Interviewer: The target is an SCP2 domain-containing protein from Myxococcia: MTDIFRYWTPEFAEYYVAALNDDAGFQKAARKFEDVITLVCLDTPDGKDVCQTLHIDRGRVRQDLEVEDAPGAMRARPFDKKVTMARTTTPYAIWCRLDRGQMNVAQALVSPDYKVEGPKLKIARSLGVLNALSAVASKLPKSY

The starting nanobody is: EVQLVESGGGLVQAGGSLRLSCVASGITVSTAVIAWYRQPPGNERDWVATIFEGKIDYADSVKGRFTVSRDNAKNTLYLQMNSLEPEDTATYYCWDFVNEIWGQGTLVTVSS

Folding the sequences together gives this model.
């Protein structure tokens, strides 16, 4: 039986990565994708800032996870294209709206509520992979 | 410098139609990622539609009534709004994703 973890906790992040590696839909969507995507969640209910960096190699995923007390030093970290293709930053409440289907990924990508850093046209062209990432997260049991 | 200028707003009766324009300079609309947003009086900006490389995504609330198109020769994006309802009353904005630039907006008022 899988425990119920709060969205954007280290426990959920580990569960999510395992689910990505087992999901046939994600494997198909990412079969030609080899890059690094960084997702940042500010002001979680636990008072944290969370930075999840996903290393994706044609459907296989590993993560680096950083957790700081909010407001964290990560908020001042400059974007570094040598570390990640894209970094997307928004508060916990906004991530929850996406996860609950109250907005879709295409809307979120161009939303001023999401700070998107990196080569914007390449990120837009990666929408299929981004949709697949969101789809796996949304179907996993979690609390908010 | 990148600029987006909206025009074509005005007063229209419910059930009517209106076409908004978003004229771009400093970018090419055919390759840009541009979104239409609207801000109803006293409310947050709501996403309306996004166009990128011929693919257009619409908010559920406007699907079937609103259509995005472009005229590359005029470097202009259009929002055709049909079957307008009082709930469509808002200031309408273009947003350029790549440069993070808003237009100044154009007001649409739909009277019942």
């Amino acid at each position: 039986m899988t425990d119920i973890f709060r969205y954007w906790t280290p426990e959920f992040a580990e569960y999510y990565v395992a689910a990505l590696n087992d999901d046939a839909g994600f494997q198909k969507a990412a079969r030609k994708f080899e890059d690094v995507i960084t997702l940042v969640c500010l002001d979680t209910p636990d008072g944290k800032d969370v930075c999840q960096t996903l290393h994706i190699d044609r459907g296989r995923v590993r993560q680096d996870l950083e957790v700081e007390d909010a407001p964290g030093a990560m908020r001042a970290r400059p974007f570094d294209k040598k570390v990640t293709m894209a970094r997307t930053t928004t508060p916990y409440a906004i991530w929850c709206r996406l996860d609950r289907g109250q907005m879709n990924v295409a809307q979120a990508l161009v939303s001023p509520d999401y700070k998107v850093e990196g080569p914007k046209l390449k990120i837009a062209r990666s929408l299929g992979v981004l949709n697949a990432l969101s789809a796996v997260a949304s179907k996993l049991p979690k609390s908010y | 410098e990148v600029q987006l200028v909206e025009s074509g707003g005005g007063l229209v009766q419910a059930g009517g139609s209106l076409r908004l324009s978003c004229v771009a300079s400093g970018i090419t609309v055919s390759t840009a990622v541009i979104a239409w947003y609207r801000q109803p009086p006293g409310n947050e900006r709501d996403w309306v539609a996004t166009i990128f490389e011929g693919k257009i995504d619409y908010a559920d609330s406007v699907k079937g009534r609103f259509t995005v198109s472009r005229d590359n020769a005029k470097n202009t994006l259009y929002l055709q709004m049909n079957s307008l309802e009082p709930e469509d009353t808002a200031t309408y904005y273009c947003w350029d994703f790549v440069n993070e630039i808003w237009g100044q907006g154009t007001l649409v008022t739909v009277s019942s």

Designer: All structures and outcomes here are computed, not measured by experiment.

Interviewer: Numbering sequentially along each chain, the first step changes binder Phe52 to Tyr, Phe97 to Asp and Val98 to Tyr. What happens?

Designer: Phe52 in CDR2 starts against target Leu121, Ala124 and Arg125. In CDR3, Phe97 touches target Leu109, Val110, Val116 and Lys120, while Val98 touches target Lys120 and Leu121. The variant is expected to be a weaker binder, with no reliable pose. Putting charged aspartate into a largely hydrophobic patch may contribute.

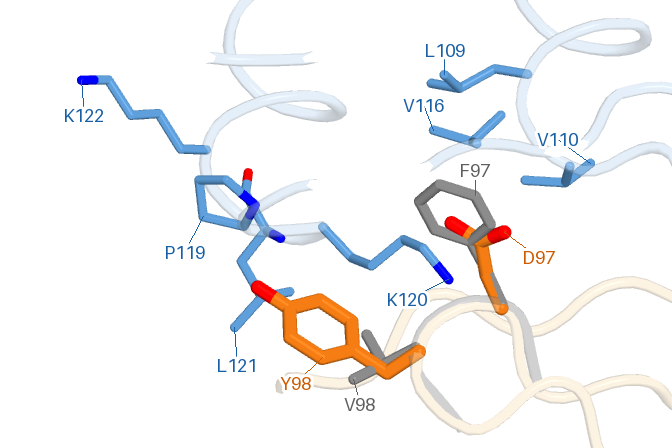
Phe97 to Asp and Val98 to Tyr are overlaid on the earlier pose, with old side chains gray, new ones orange and target residues, including Val110 and Lys120, blue. Only one of the repeated predictions is pictured each time, with dashes for its possible hydrogen bonds; the text counts only contacts that most of the models share.

Interviewer: What about Phe52 to Val with Phe97 to Trp?

Designer: These replace the same two rings, beside target Ala124 and Val110 respectively. A stronger binder is expected, and it becomes the running best. Val52 touches target Ala124 and Leu127. Trp97 keeps the old contacts, reaches target Ile123 and hydrogen-bonds to the backbone of target Leu109, while its own backbone bonds to target Lys120. Indole's larger surface and NH donor may help, though this step cannot separate the substitutions.

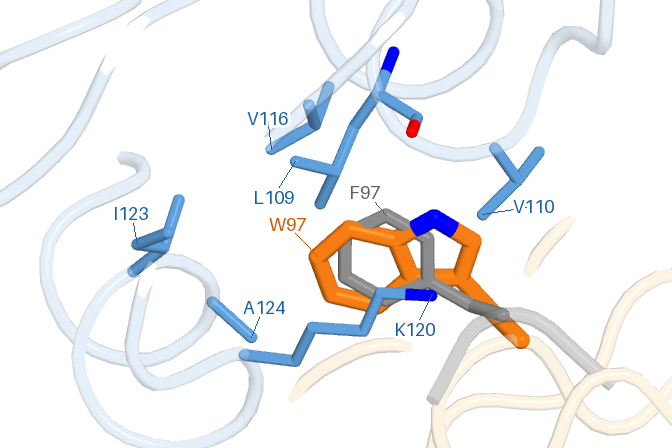
Phe97 to Trp is shown with target Leu109, Val110, Lys120 and Ile123.

Interviewer: And Trp95 to Tyr alone?

Designer: Trp95 in CDR3 now only grazes target Val110. Tyrosine is expected to give a stronger binder and is carried forward. Its contact is just as marginal, so the contacts do not explain the gain.

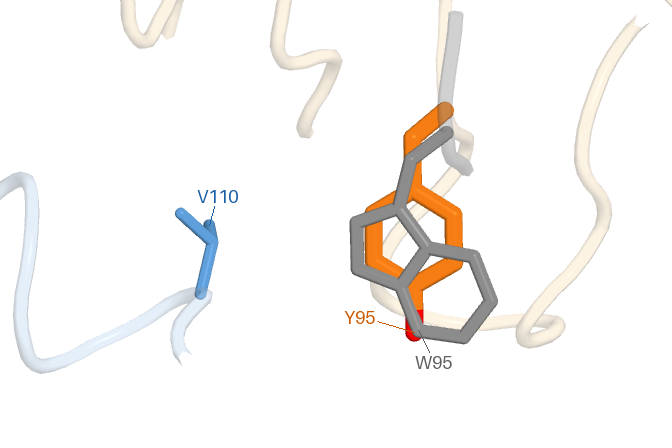
Trp95 to Tyr is shown beside target Val110.

Interviewer: How do Val52 to His and Glu100 to Asn fare?

Designer: Val52 rests on target Ala124, and Glu100 in CDR3 forms a salt bridge with target Lys120. This is expected to be a far weaker binder. No dependable pose emerges, but a polar ring may suit the surface around target Ala124 poorly.

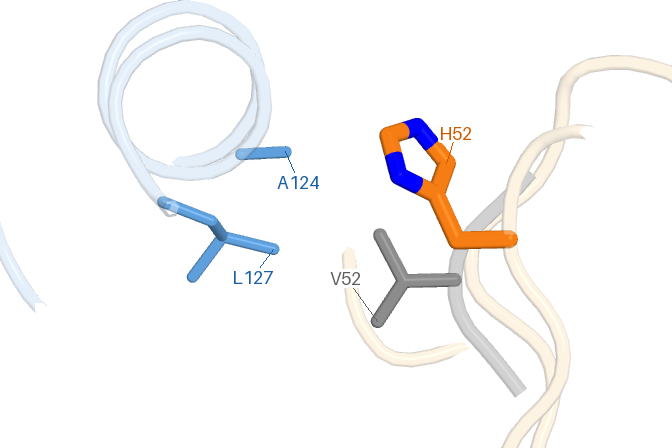
Val52 to His is shown with target Ala124 and Leu127.

Interviewer: What of Val33 to Leu and Ala35 to Leu in CDR1?

Designer: Val33 skims target Val110, Leu121 and Ala124, and Ala35 sits against target Val110. A much weaker binder is expected, and its placement is uncertain. There may be too little room for two larger side chains.

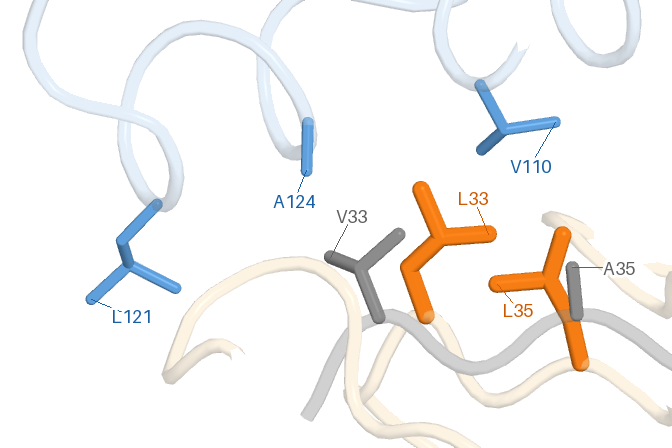
Val33 to Leu and Ala35 to Leu appear with target Val110, Leu121 and Ala124.

Interviewer: What follows from Val33 to Ser, Thr50 to Val and Val52 to Leu?

Designer: Val33 has those light contacts, and Val52 meets target Ala124. Thr50 in CDR2 touches target Ala106 and hydrogen-bonds to its backbone. The combination is expected to bind far more weakly. Ser33 has no lasting contact, Val50 meets target Val110, and Leu52 touches target Ala106, Ala124 and Leu127. Binder Asp57 leaves target Ala106. The packing may be unsettled, but no single cause is isolated.

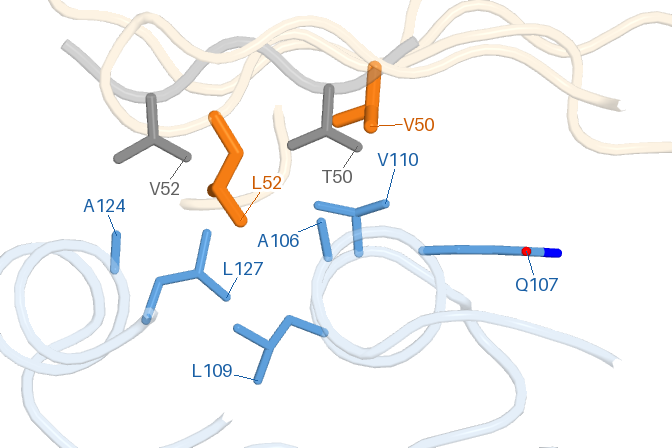
Val52 to Leu and Thr50 to Val appear with target Ala106, Val110, Ala124 and Leu127.

Interviewer: And Thr50 to Val with Glu53 to Leu and Val98 to Ile?

Designer: Thr50 holds target Ala106, Glu53 in CDR2 forms a salt bridge with target Arg125, and Val98 meets target Lys120 and Leu121. This is expected to be a stronger binder, so all three enter the running best. Val50 spans target Ala106 and Val110, Leu53 covers target Leu121, Ala124 and Arg125, and Ile98 keeps its predecessor's partners. Broader hydrophobic contact plausibly outweighs the lost polar bonds, which must compete with water.

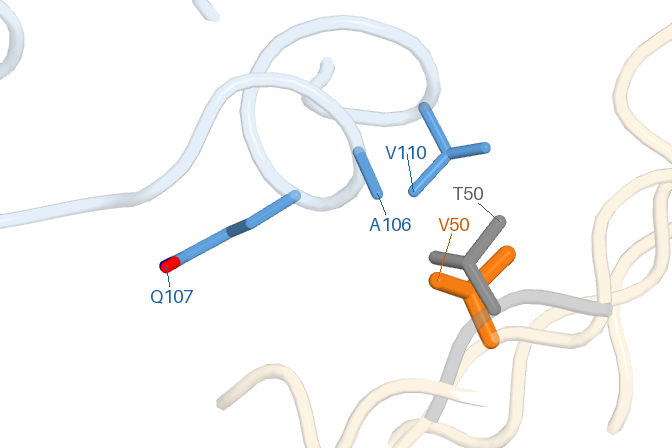
Thr50 to Val is shown with target Ala106, Gln107 and Val110.

Interviewer: What do Val33 to Phe and Asp57 to Leu do?

Designer: Val33 brushes target Val110 and Ala124, and Asp57 in CDR2 lies against target Ala106. The expectation is a much weaker binder. Phe33 reaches target Ala124 and Leu57 makes only glancing contacts, while binder Ala35, Val50 and Val52 each lose a partner. The ring may wedge its neighbours away from the target.

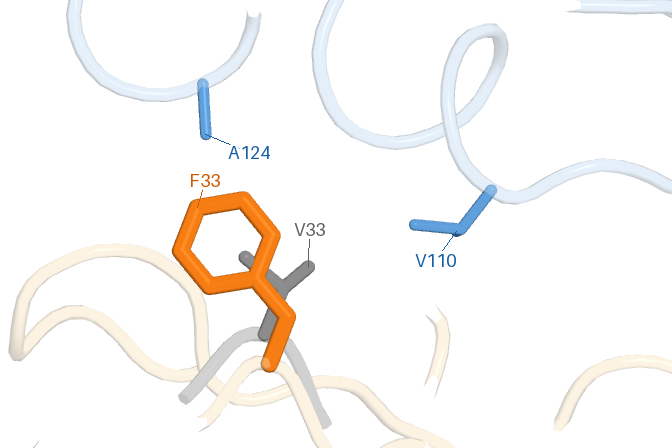
Val33 to Phe is shown with target Val110 and Ala124.

Interviewer: How about Val33 to Ile, Leu53 to Ile and Ile98 to Thr?

Designer: Val33 is only lightly engaged, Leu53 covers target Leu121, Ala124 and Arg125, and Ile98 meets target Lys120 and Leu121. Far weaker binding is expected. Ile33 reaches target Leu109, Ala124 and Leu127, Ile53 moves to target Leu127, and Thr98 keeps the same partners. Target Val110 loses its contact with binder Ala35 and its backbone hydrogen bond with framework Tyr37, perhaps because of added bulk at binder position 33.

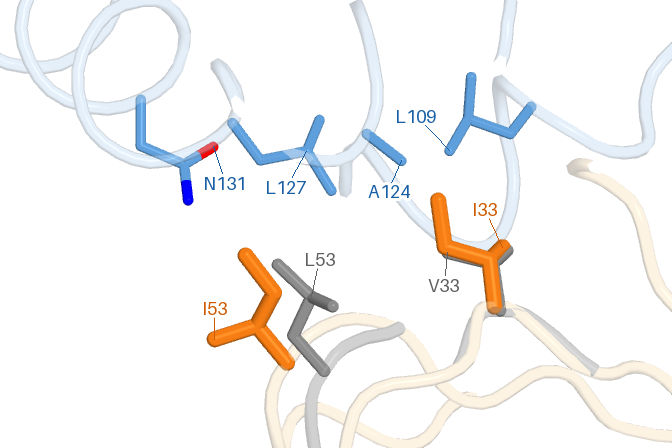
Leu53 to Ile and Val33 to Ile appear near target Leu109, Ala124 and Leu127, with the old binder overlaid on the new pose.

Interviewer: And Ile98 to Gly?

Designer: That removes the side chain lying on target Lys120 and Leu121, and is expected to make a far weaker binder. Gly98 forms a backbone-to-backbone hydrogen bond with target Leu121, but the pose shifts, breaking the same Ala35 and Tyr37 interactions. The isoleucine probably helps seat the loop, whereas glycine leaves it flexible.

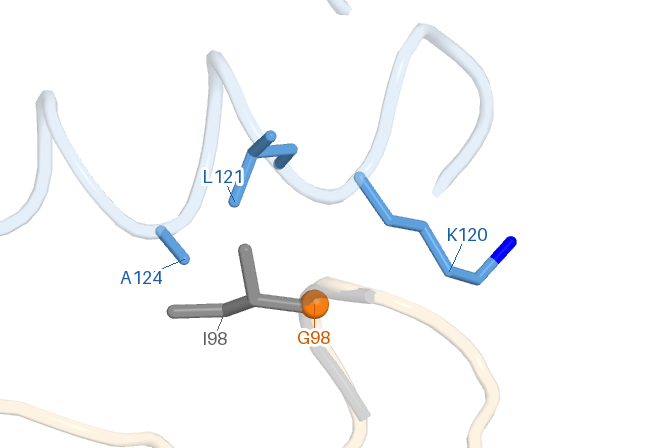
Ile98 to Gly appears near target Lys120 and Leu121, with the old binder overlaid on the new pose.

Interviewer: What about Asp57 to Asn with Glu100 to Asp?

Designer: Asp57 touches target Ala106, and Glu100 pairs with target Lys120. Binding is expected to be about the same, so the running best stands. Asn57 keeps its contact, while the shorter Asp100 has no steady partner. The salt bridge therefore seems to contribute little.

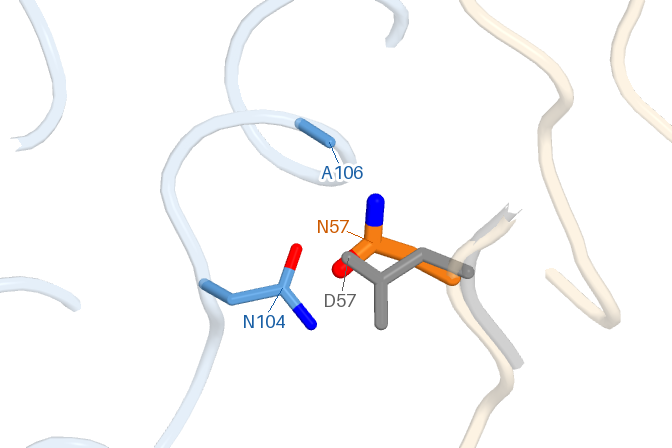
Asp57 to Asn is shown with target Asn104 and Ala106.

Interviewer: How does Leu53 to Thr fare?

Designer: Leu53 lies across target Leu121, Ala124 and Arg125. With threonine, a much weaker binder is expected. There is no trustworthy pose, but a short, polar side chain probably covers this helix poorly.

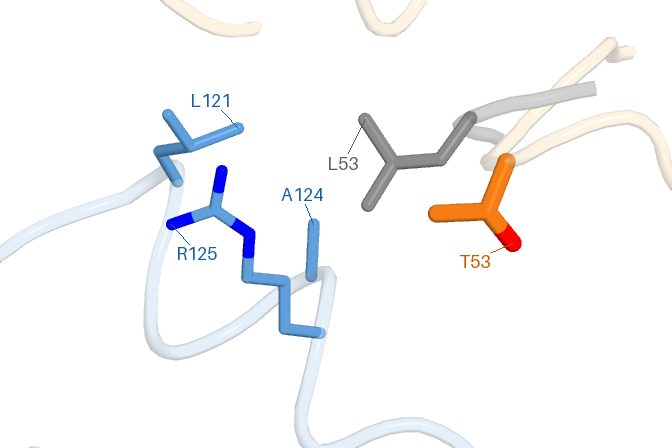
Leu53 to Thr is overlaid on the earlier pose beside target Leu121, Ala124 and Arg125.

Interviewer: And Ala35 to Met with Tyr95 to Trp?

Designer: Ala35 rests on target Val110, which Tyr95 just brushes. This pair is expected to yield a far weaker binder. Met35 meets target Ala106 and Leu109, and Trp95 meets target Leu109 and Val110. Binder Tyr37 switches its hydrogen bond from the backbone of target Val110 to that of Ala106. Methionine may force a different fit, though the step also undoes a favorable substitution.

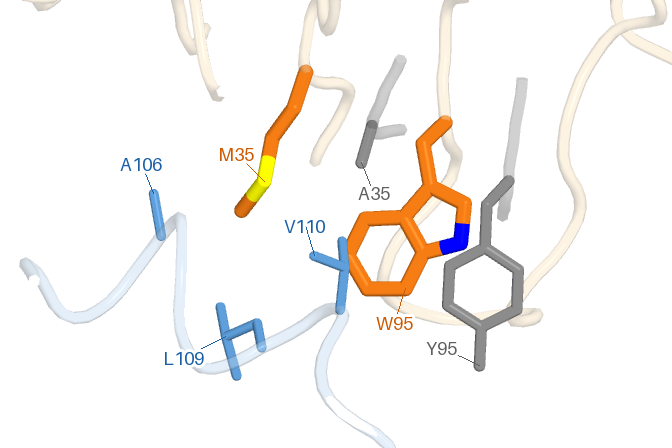
Ala35 to Met and Tyr95 to Trp appear with target Ala106, Leu109 and Val110.

Interviewer: What happens with Tyr95 to Phe and Trp97 to Ile?

Designer: Tyr95 hardly meets the target, whereas Trp97 nestles among target Leu109, Val110, Val116 and Lys120. The variant is expected to bind much more weakly and cannot be placed reliably. Losing the indole's surface and hydrogen bond is a likely cause, although the missing tyrosine hydroxyl could matter too.

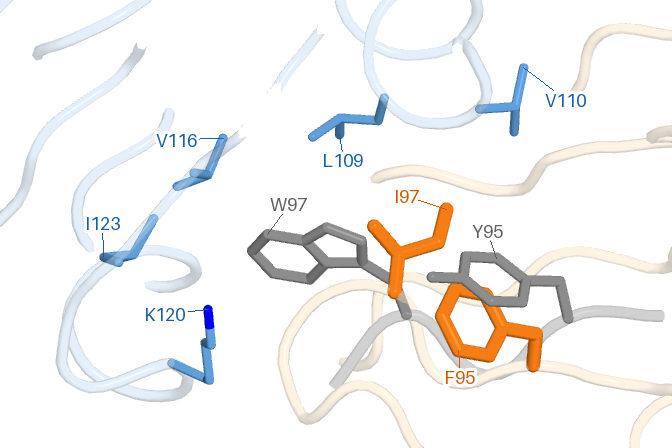
Trp97 to Ile and Tyr95 to Phe appear with target Leu109, Val110, Val116 and Lys120.

Interviewer: What does Asp57 to Asn do alone?

Designer: Asp57 sits against target Ala106. Neither a stronger nor a weaker binder is expected, and aspartate stays. Asn57 makes the same contact, suggesting that the charge is unimportant here.

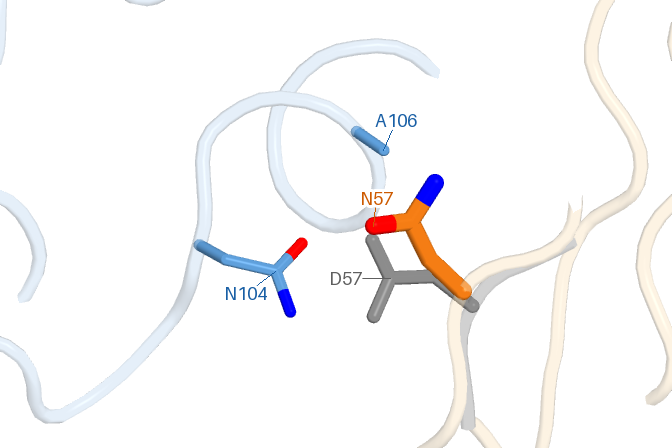
Asp57 to Asn appears beside target Asn104 and Ala106.

Interviewer: And Leu53 to Ile alone?

Designer: Leu53 spans target Leu121, Ala124 and Arg125. A comparable binder is expected, so leucine stays. Ile53 keeps the latter two contacts, apparently enough for a hydrophobic side chain of this size. That points toward Ile33 or Thr98, or the combination, as the trouble in the earlier triple substitution.

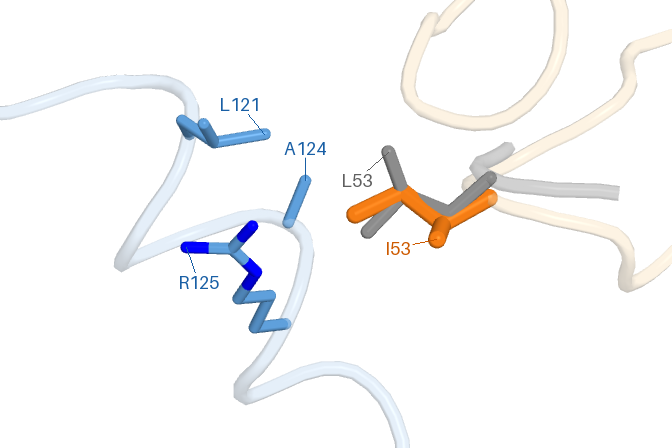
Leu53 to Ile is shown with target Leu121, Ala124 and Arg125.

Interviewer: What about Trp97 to Phe?

Designer: Trp97 touches target Leu109, Val110, Val116 and Lys120, with hydrogen bonds to the first and last. Phenylalanine is expected to make a weaker binder. It touches the same residues but forms neither bond. This isolates a benefit of tryptophan, probably owed at least partly to hydrogen bonding.

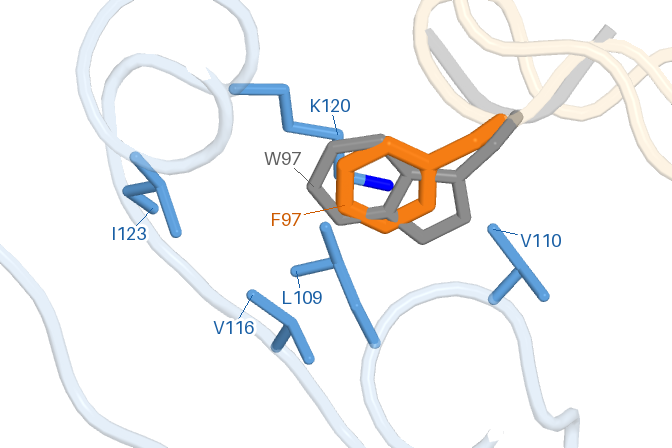
Trp97 to Phe is shown with target Leu109, Val110, Val116 and Lys120.

Interviewer: How do Val33 to Leu and Ala35 to Leu fare on the current running best?

Designer: Val33 grazes target Val110 and Ala124, and Ala35 lies against target Val110. Once again, a far weaker binder is expected. Leu33 meets target Leu127, and Leu35 meets target Ala106. Binder Tyr37 touches target Val110 but loses the hydrogen bond to its backbone, while binder Val50 and Val52 lose contact with target Val110 and Ala124 respectively. The larger side chains probably push the surfaces out of register.

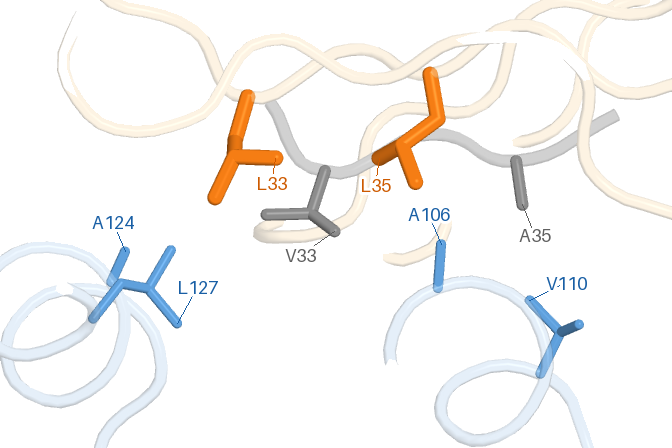
Val33 to Leu and Ala35 to Leu are shown with target Ala106, Val110, Ala124 and Leu127.

Interviewer: Which design is best overall?

Designer: The one carrying Thr50 to Val, Phe52 to Val, Glu53 to Leu, Trp95 to Tyr, Phe97 to Trp and Val98 to Ile. It is expected to be a far stronger binder than the start, with a confidently modelled interface: EVQLVESGGGLVQAGGSLRLSCVASGITVSTAVIAWYRQPPGNERDWVAVIVLGKIDYADSVKGRFTVSRDNAKNTLYLQMNSLEPEDTATYYCYDWINEIWGQGTLVTVSS

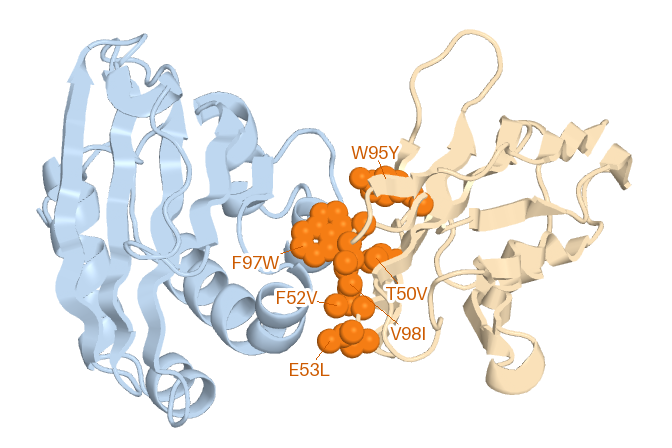
The whole complex shows the target in pale blue, the binder in pale orange and the substituted side chains as orange spheres.

Interviewer: So what does this target want from a binder?

Designer: The predictions favor close hydrophobic packing on its helices. In the binder's CDR3, that means Trp97, bonded to the backbone of target Leu109, and an aliphatic side chain such as Ile98 over target Lys120 and Leu121. Tyr95 is preferred to tryptophan for unclear reasons. In CDR2, they favor leucine or isoleucine at 53, along with Val50 and Val52, though neither valine is tested alone.

They also favor keeping binder Val33 and Ala35 small, probably so that target Val110 can sit against binder Ala35 and bond to framework Tyr37, with framework Trp47 resting on target Gln107. The charge at binder position 57 and the salt bridge from position 100 appear dispensable. The predictions argue against extra bulk at 33 or 35, threonine at 53, glycine at 98 and giving up Trp97.